Target: RusA family crossover junction endodeoxyribonuclease from Clostridioides mangenotii, possibly a single domain of it: MYGKRHYFEGLIKVSIDIYSKKPKKPSYLRPTKKDKDNMVKAVLDGLNGKAFKDDRYICELHASKYYSDEARVEVIIEDL

Starting antibody, heavy then light, each numbered sequentially along its own chain: VH: DVQLQESGPSLVKPSQTLSLTCSVTGDSITLENWSWIRKFPGNRLEYMGYVAILGSTYYNPSLKSRISITRDTSKNQYYLDLNSVTTEDTATYYCANWVYYYWGQGTLVTVSA VL: DIVLTQSPATLSVTPGNSVSLSCRASQSVRKLLHWYQQKSHESPRLLIKYASTRLSGIPSRFRGRGRGTRFRLSINSVETEDFGMYFCQQLSSGFSTFGGGTKLEIK

The structures and binding outcomes below were all computed from predicted interfaces; none has been measured.

### Heavy S56→E + Y58→L, light R30→F

In the starting design, heavy S56 only grazed target D55, heavy Y58 lay against target R56, and the light R30 side chain hydrogen-bonded to the backbone of target L80. According to the prediction, the mutant carrying all three mutations bound far worse than the baseline, which stayed as it was. The model gave no reliable placement for any of the new side chains. One plausible factor is that E56 brought negative charge towards D55, also negative, but the three mutations were not separated.

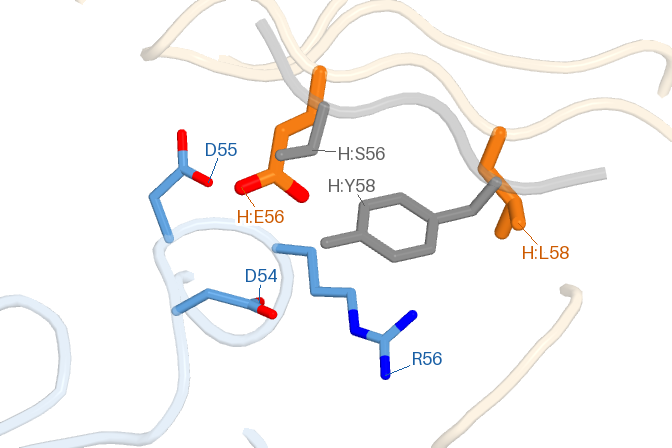
Heavy S56→E and Y58→L near target D54, D55 and R56, with the old side chains in gray, the new ones in orange and the target's residues in blue. Here and below, any dashes link polar atoms that lie close in one sampled model; the text goes by what most predictions agree on, which may be fewer bonds.

### Heavy V99→P, light G94→D

Heavy V99 rested against target C59, while light G94 had no steady contact with the target. Given V99→P and G94→D, the binder was predicted to bind better, and this mutant became the baseline. P99 kept the contact with C59, and D94 still touched nothing steadily. The contacts therefore do not explain the gain, and neither mutation can be credited alone.

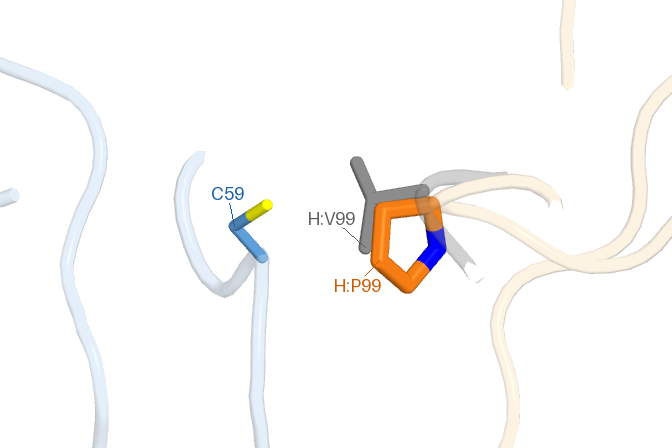
Heavy V99→P beside target C59.

### Heavy Y58→V, light S93→P

Let's talk about heavy Y58→V and light S93→P. Y58 covered target R56, and S93 had no steady partner. Together the mutations were predicted to help binding, and the mutant became the new baseline. V58 still covered R56, while P93 now lay against target L11 and Y57. Elsewhere, the backbone of heavy S56 gained a hydrogen bond to D55, light L32 reached L11 and light Y50 reached C59, although heavy I53 lost L44. The new nonpolar contact from P93 probably contributed, but the pair was not split.

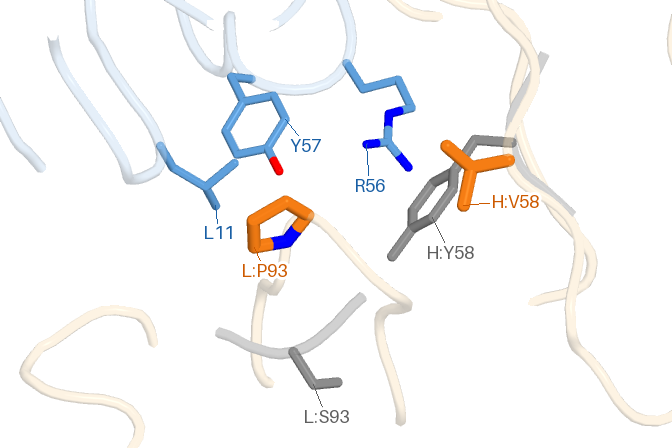
Heavy Y58→V and light S93→P near target L11, R56 and Y57, with the old binder laid onto the new pose.

### Light R30→Y + Y50→N

The R30 side chain held the backbone of target L80. Y50 lay across target C59, E60 and L80 and also hydrogen-bonded to E60. According to the prediction, the double mutant bound far worse than the baseline, which was kept. Y30 only brushed L80, and N50 had no steady contact. The likely reason is that small, polar N50 could not replace the broad aromatic surface of Y50, though the loss at position 30 may have added to the damage.

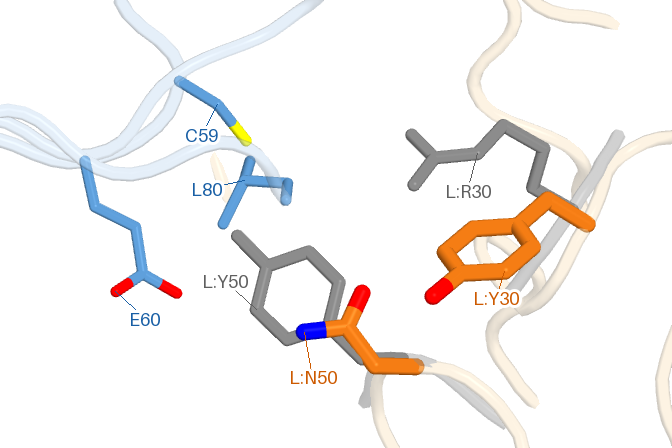
Light R30→Y and Y50→N near target C59, E60 and L80.

### Heavy T30→A + I53→L, light Y50→F

Heavy T30 hydrogen-bonded to target D37 and touched K41, heavy I53 sat against I58 and L61, and light Y50 made the contacts just described. With these three mutations, the binder was predicted to bind worse, so the baseline did not change. A30 was left with only faint contact to D37 and K41. L53 gave up its nonpolar contacts, though its backbone hydrogen-bonded to D55. F50 still covered C59, E60 and L80 but, having no hydroxyl, lost the hydrogen bond to E60. That loss may have mattered, but it came with the others.

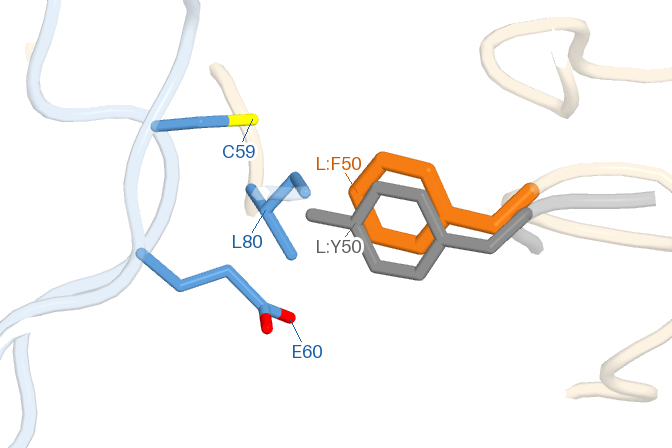
Light Y50→F near target C59, E60 and L80.

### Heavy L31→Y, light R30→W

Let's talk about heavy L31→Y and light R30→W. L31 sat among target D37, V40, K41 and L61, and R30 held the L80 backbone. The pair was predicted to hurt binding badly, and the baseline stood. Y31 looked well connected: it touched K36, D37, V40 and L61 and hydrogen-bonded to both the side chain and the backbone of D37. W30, however, had no steady contact, and light K49 lost its salt bridge with E60. Those light-chain losses may account for part of the drop; the contacts of Y31 do not explain it.

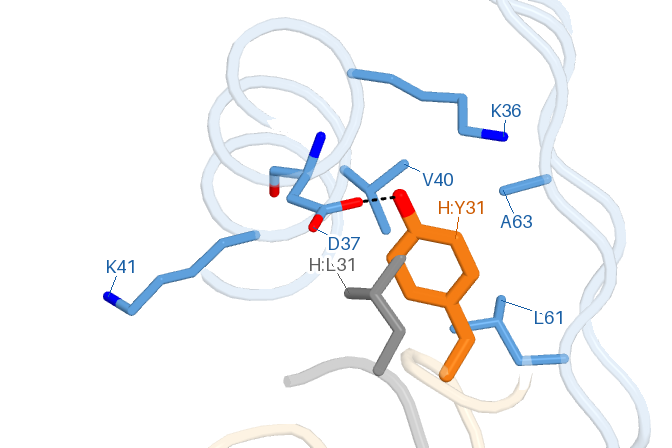
Heavy L31→Y among target K36, D37, V40, K41, L61 and A63.

### Heavy L31→V + G55→K, light P93→K

Heavy L31 filled the same nonpolar site, the backbone of heavy G55 hydrogen-bonded to target D55, and light P93 lay against L11 and Y57. According to the prediction, this triple mutant bound worse than the baseline, which was retained. V31 reached only L61, K55 made little contact with D55, and K93 kept both of its neighbors. Heavy I53 also lost L61, the backbone of heavy S56 lost D55, and light L32 lost L11. A likely contributor was the shorter V31 side chain, which covered less nonpolar surface.

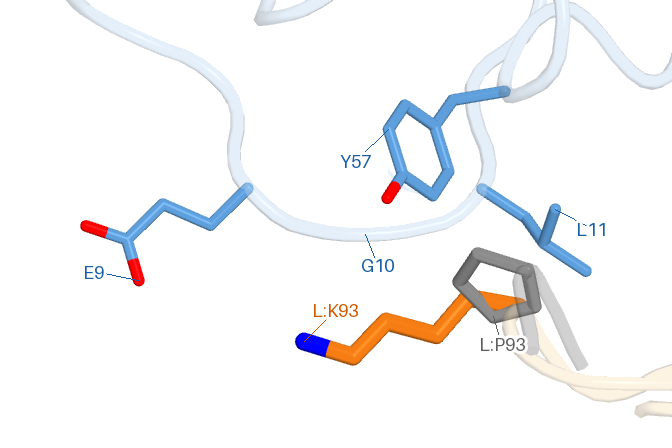
Light P93→K near target E9, G10, L11 and Y57.

### Heavy I53→L + L54→M, light L32→Y

Heavy I53 touched target I58 and L61. Heavy L54 sat against L44, N48 and D55, with a backbone hydrogen bond to D55, and light L32 touched L11 and L80. Given these mutations, the binder was predicted to bind worse, and the baseline remained. L53 kept its neighbors and added D55. M54 kept its backbone bond but exchanged L44 and N48 for K41. Y32 added a hydrogen bond to the backbone of L11. Against these gains, the backbones of heavy G55 and S56 lost D55, and light R30 lost L80. Those lost hydrogen bonds are the likeliest explanation.

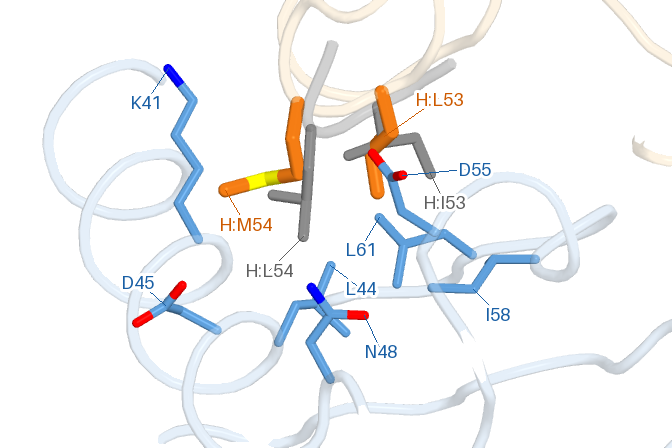
Heavy I53→L and L54→M near target K41, L44, D45, N48, D55, I58 and L61.

### Heavy D27→Y + T30→N, light L91→Y

Let's talk about heavy D27→Y, heavy T30→N and light L91→Y. D27 formed a salt bridge with target K33, T30 hydrogen-bonded to D37 and touched K41, and L91 made slight contact with L11 and C59. The set was predicted to leave binding about the same, so the baseline was not replaced. Y27 had no steady partner, but N30 hydrogen-bonded to D37 and K41, and Y91 lay more firmly against L11 and C59. Light Y50 lost C59. The polar and aromatic gains probably offset the lost charge pair.

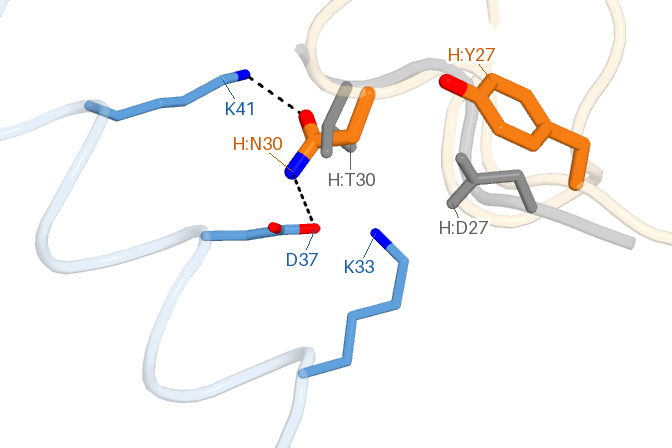
Heavy D27→Y and T30→N near target K33, D37 and K41.

### Heavy Y100→I, light Y50→N + S92→L

Heavy Y100 and light S92 made only slight contact, with target L61 and L11 respectively, while light Y50 still covered C59, E60 and L80 and hydrogen-bonded to E60. According to the prediction, this mutant bound far worse than the baseline, which was kept. I100 and L92 had no steady contacts, and N50 kept only a trace of E60. As the other two residues had little to lose, the missing tyrosine surface at light 50 is the likeliest cause.

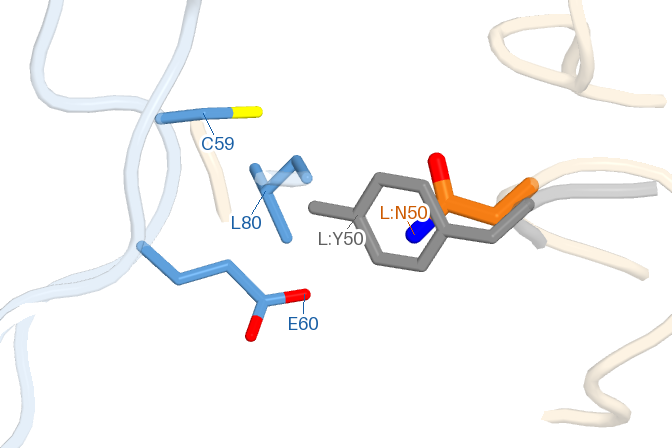
Light Y50→N near target C59, E60 and L80.

### Heavy T30→G + S56→T + W98→K

Heavy T30 held target D37 and touched K41. Heavy S56 hydrogen-bonded to D55 through both backbone and side chain and touched R56, and heavy W98 lay against C59. With these mutations, the binder was predicted to bind better, and this mutant became the baseline. G30 kept only faint contact with K33 and D37, and T56 preserved every contact of S56. K98 stayed against C59 and added a hydrogen bond to the backbone of R56. That new bond may have helped, even though light K49 lost E60 and light Y50 lost C59.

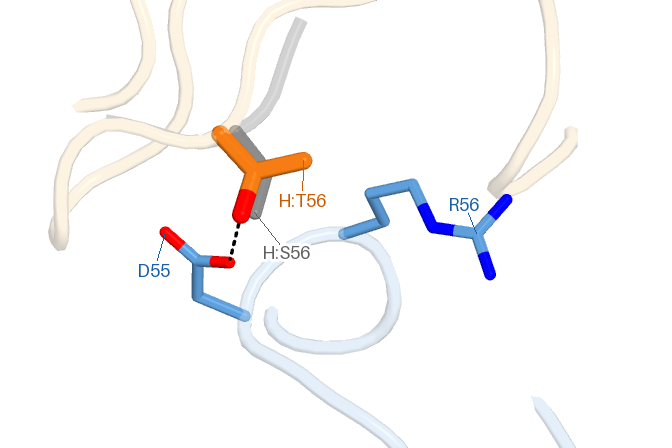
Heavy S56→T near target D55 and R56.

### Heavy A52→I, light R30→Q + Y50→L

Let's talk about heavy A52→I, light R30→Q and light Y50→L. In the new baseline, A52 touched target D55, R30 only skimmed L80, and Y50 covered E60 and L80 while hydrogen-bonding to E60. The set was predicted to hurt binding badly, and the baseline stood. I52 added R56, Q30 found no steady partner, and L50 kept only L80. Light K49 regained its salt bridge with E60, but the backbones of heavy G55 and T56 lost D55. L50 could not hydrogen-bond to E60 through its side chain, a probable part of the loss.

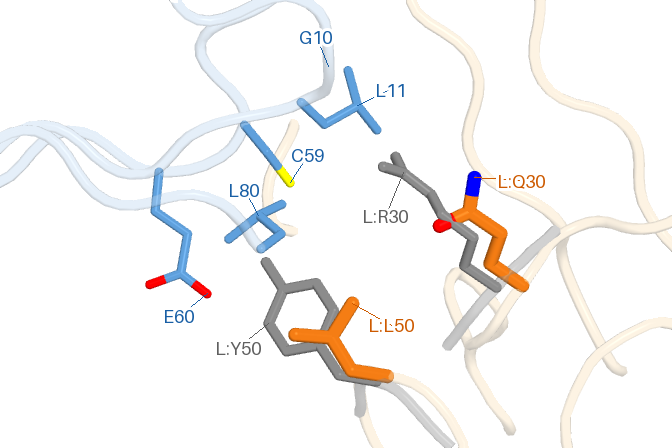
Light R30→Q and Y50→L near target G10, L11, C59, E60 and L80.

### Heavy G55→S, light Y50→D + P93→F

The backbone of heavy G55 hydrogen-bonded to target D55, light Y50 held E60 and L80, and light P93 lay against L11, R56 and Y57. According to the prediction, this mutant bound far worse than the baseline, which did not change. S55 kept its backbone bond, D50 had no steady contact, and F93 made only slight contact with L11. Light L32 also lost L11, and heavy R71 came near K41, a like charge. D50 was probably unsuited to a site beside negative E60, but the weakened contact at light 93 may also have counted.

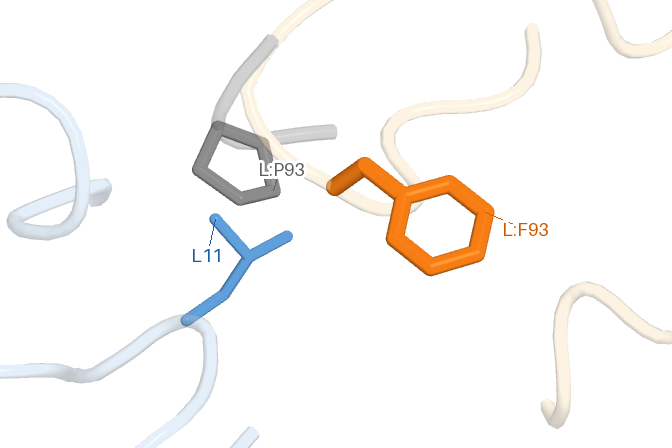
Light P93→F beside target L11, with the old binder laid onto the new pose.

### Heavy N33→L, light Y50→S

The heavy N33 side chain hydrogen-bonded to the backbone of target I58, and light Y50 held E60 and L80. Given both mutations, the binder was predicted to bind worse, and the baseline remained. L33 only skimmed I58, S50 had no steady contact, and heavy Y101 lost its hydrogen bond to E60. Light K49 did regain a salt bridge with E60. Nonpolar L33 could not replace the hydrogen bond from N33, and small S50 could not replace the tyrosine surface; either may have driven the result.

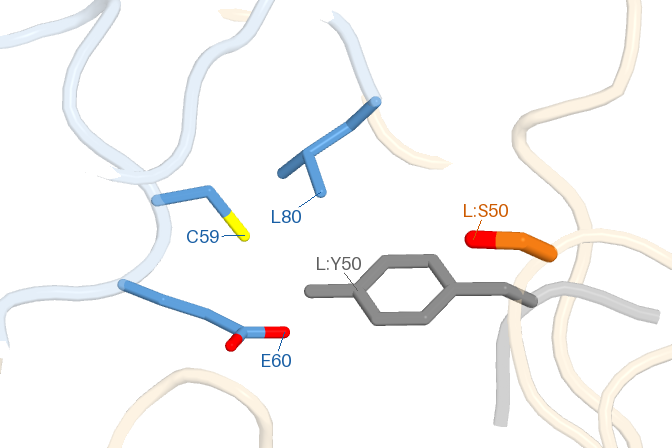
Light Y50→S near target C59, E60 and L80.

### Heavy A52→H + I53→F + L54→K

Let's talk about heavy A52→H, I53→F and L54→K. A52 touched target D55, I53 sat against I58 and L61, and L54 covered L44, N48 and D55 with a backbone bond to D55. The set was predicted to hurt binding badly, and the baseline stood. H52 hydrogen-bonded to the D55 backbone, F53 shifted to K41, L44 and L61, and K54 formed salt bridges with D45 and D55. Meanwhile, N33 lost I58, and the backbones of G55 and T56 lost D55. The new charge pairs probably did not repay those losses.

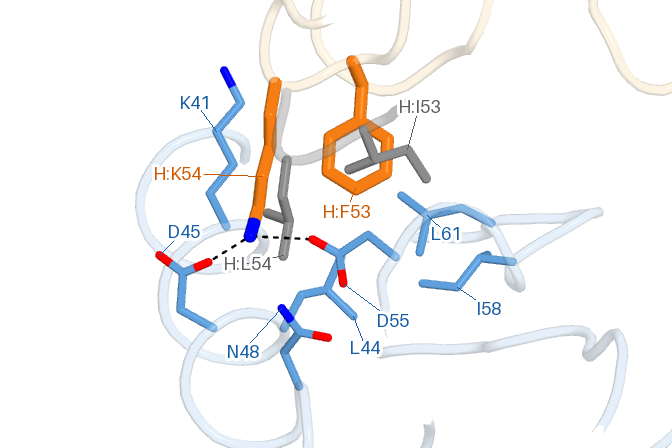
Heavy I53→F and L54→K near target K41, L44, D45, N48, D55, I58 and L61.

### Heavy L31→R + A52→S

Heavy L31 sat against target D37, V40 and K41, and heavy A52 touched D55. According to the prediction, the double mutant bound far worse than the baseline, which was kept. R31 formed a salt bridge with D37 but also lay close to K36, another positive charge, and lost V40 and K41. S52 hydrogen-bonded to D55. Elsewhere, N33 and I53 lost I58, and L54 lost its backbone bond to D55. The like charge at K36 and the lost nonpolar contact probably contributed.

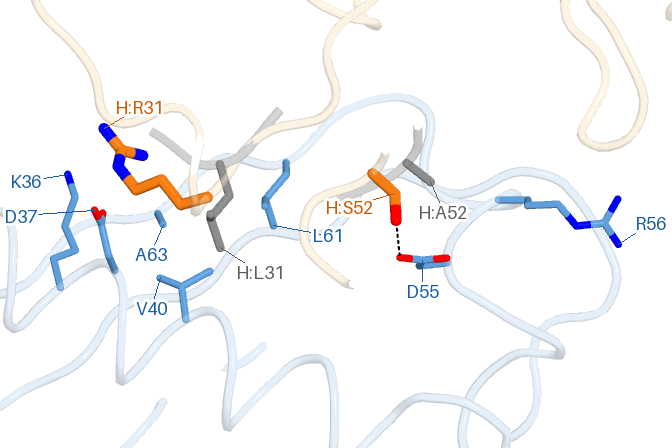
Heavy L31→R and A52→S near target K36, D37, V40, D55, R56, L61 and A63.

### The design that stood at the end

The best design was the mutant from heavy T30→G + S56→T + W98→K, which also carried heavy V99→P and Y58→V and light G94→D and S93→P. It was predicted to bind far better than the start, with moderate confidence in its interface. D94, idle when introduced, now formed a salt bridge with target R56.

Final design, heavy then light: VH: DVQLQESGPSLVKPSQTLSLTCSVTGDSIGLENWSWIRKFPGNRLEYMGYVAILGTTVYNPSLKSRISITRDTSKNQYYLDLNSVTTEDTATYYCANKPYYYWGQGTLVTVSA VL: DIVLTQSPATLSVTPGNSVSLSCRASQSVRKLLHWYQQKSHESPRLLIKYASTRLSGIPSRFRGRGRGTRFRLSINSVETEDFGMYFCQQLSPDFSTFGGGTKLEIK

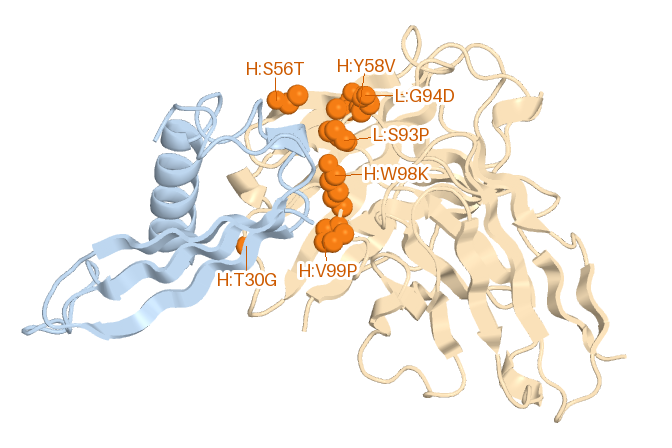
The whole final complex, with the target in pale blue, the binder in pale orange and the side chains that differ from the start as orange spheres.

### What this target wants from a binder

The predictions most consistently favored tyrosine at light 50, where it pairs aromatic surface with a hydrogen bond to target E60. Asparagine, phenylalanine, leucine, aspartate and serine all appeared in weaker mutants, though always alongside other mutations. Heavy 31 seemed to want leucine against D37, V40 and K41; valine, tyrosine and arginine each appeared in losing sets.

Around target D55, the predictions favored small heavy A52, nonpolar I53 and L54, and G55 and T56 with their backbone hydrogen bonds intact. Heavy N33 was worth keeping for its bond to the I58 backbone, although its one replacement was tested together with a light 50 mutation. Near R56, compact heavy V58, heavy K98 and light P93 all belonged to improved mutants, but none was proven alone. Heavy 30 looked more tolerant: asparagine came in a neutral set and glycine in an improved one.

The patterns to avoid are negative side chains beside D55 or E60, positive ones beside K36, and new polar contacts bought by disturbing the backbone bonds to D55. These remain expectations from grouped mutations, best checked one at a time.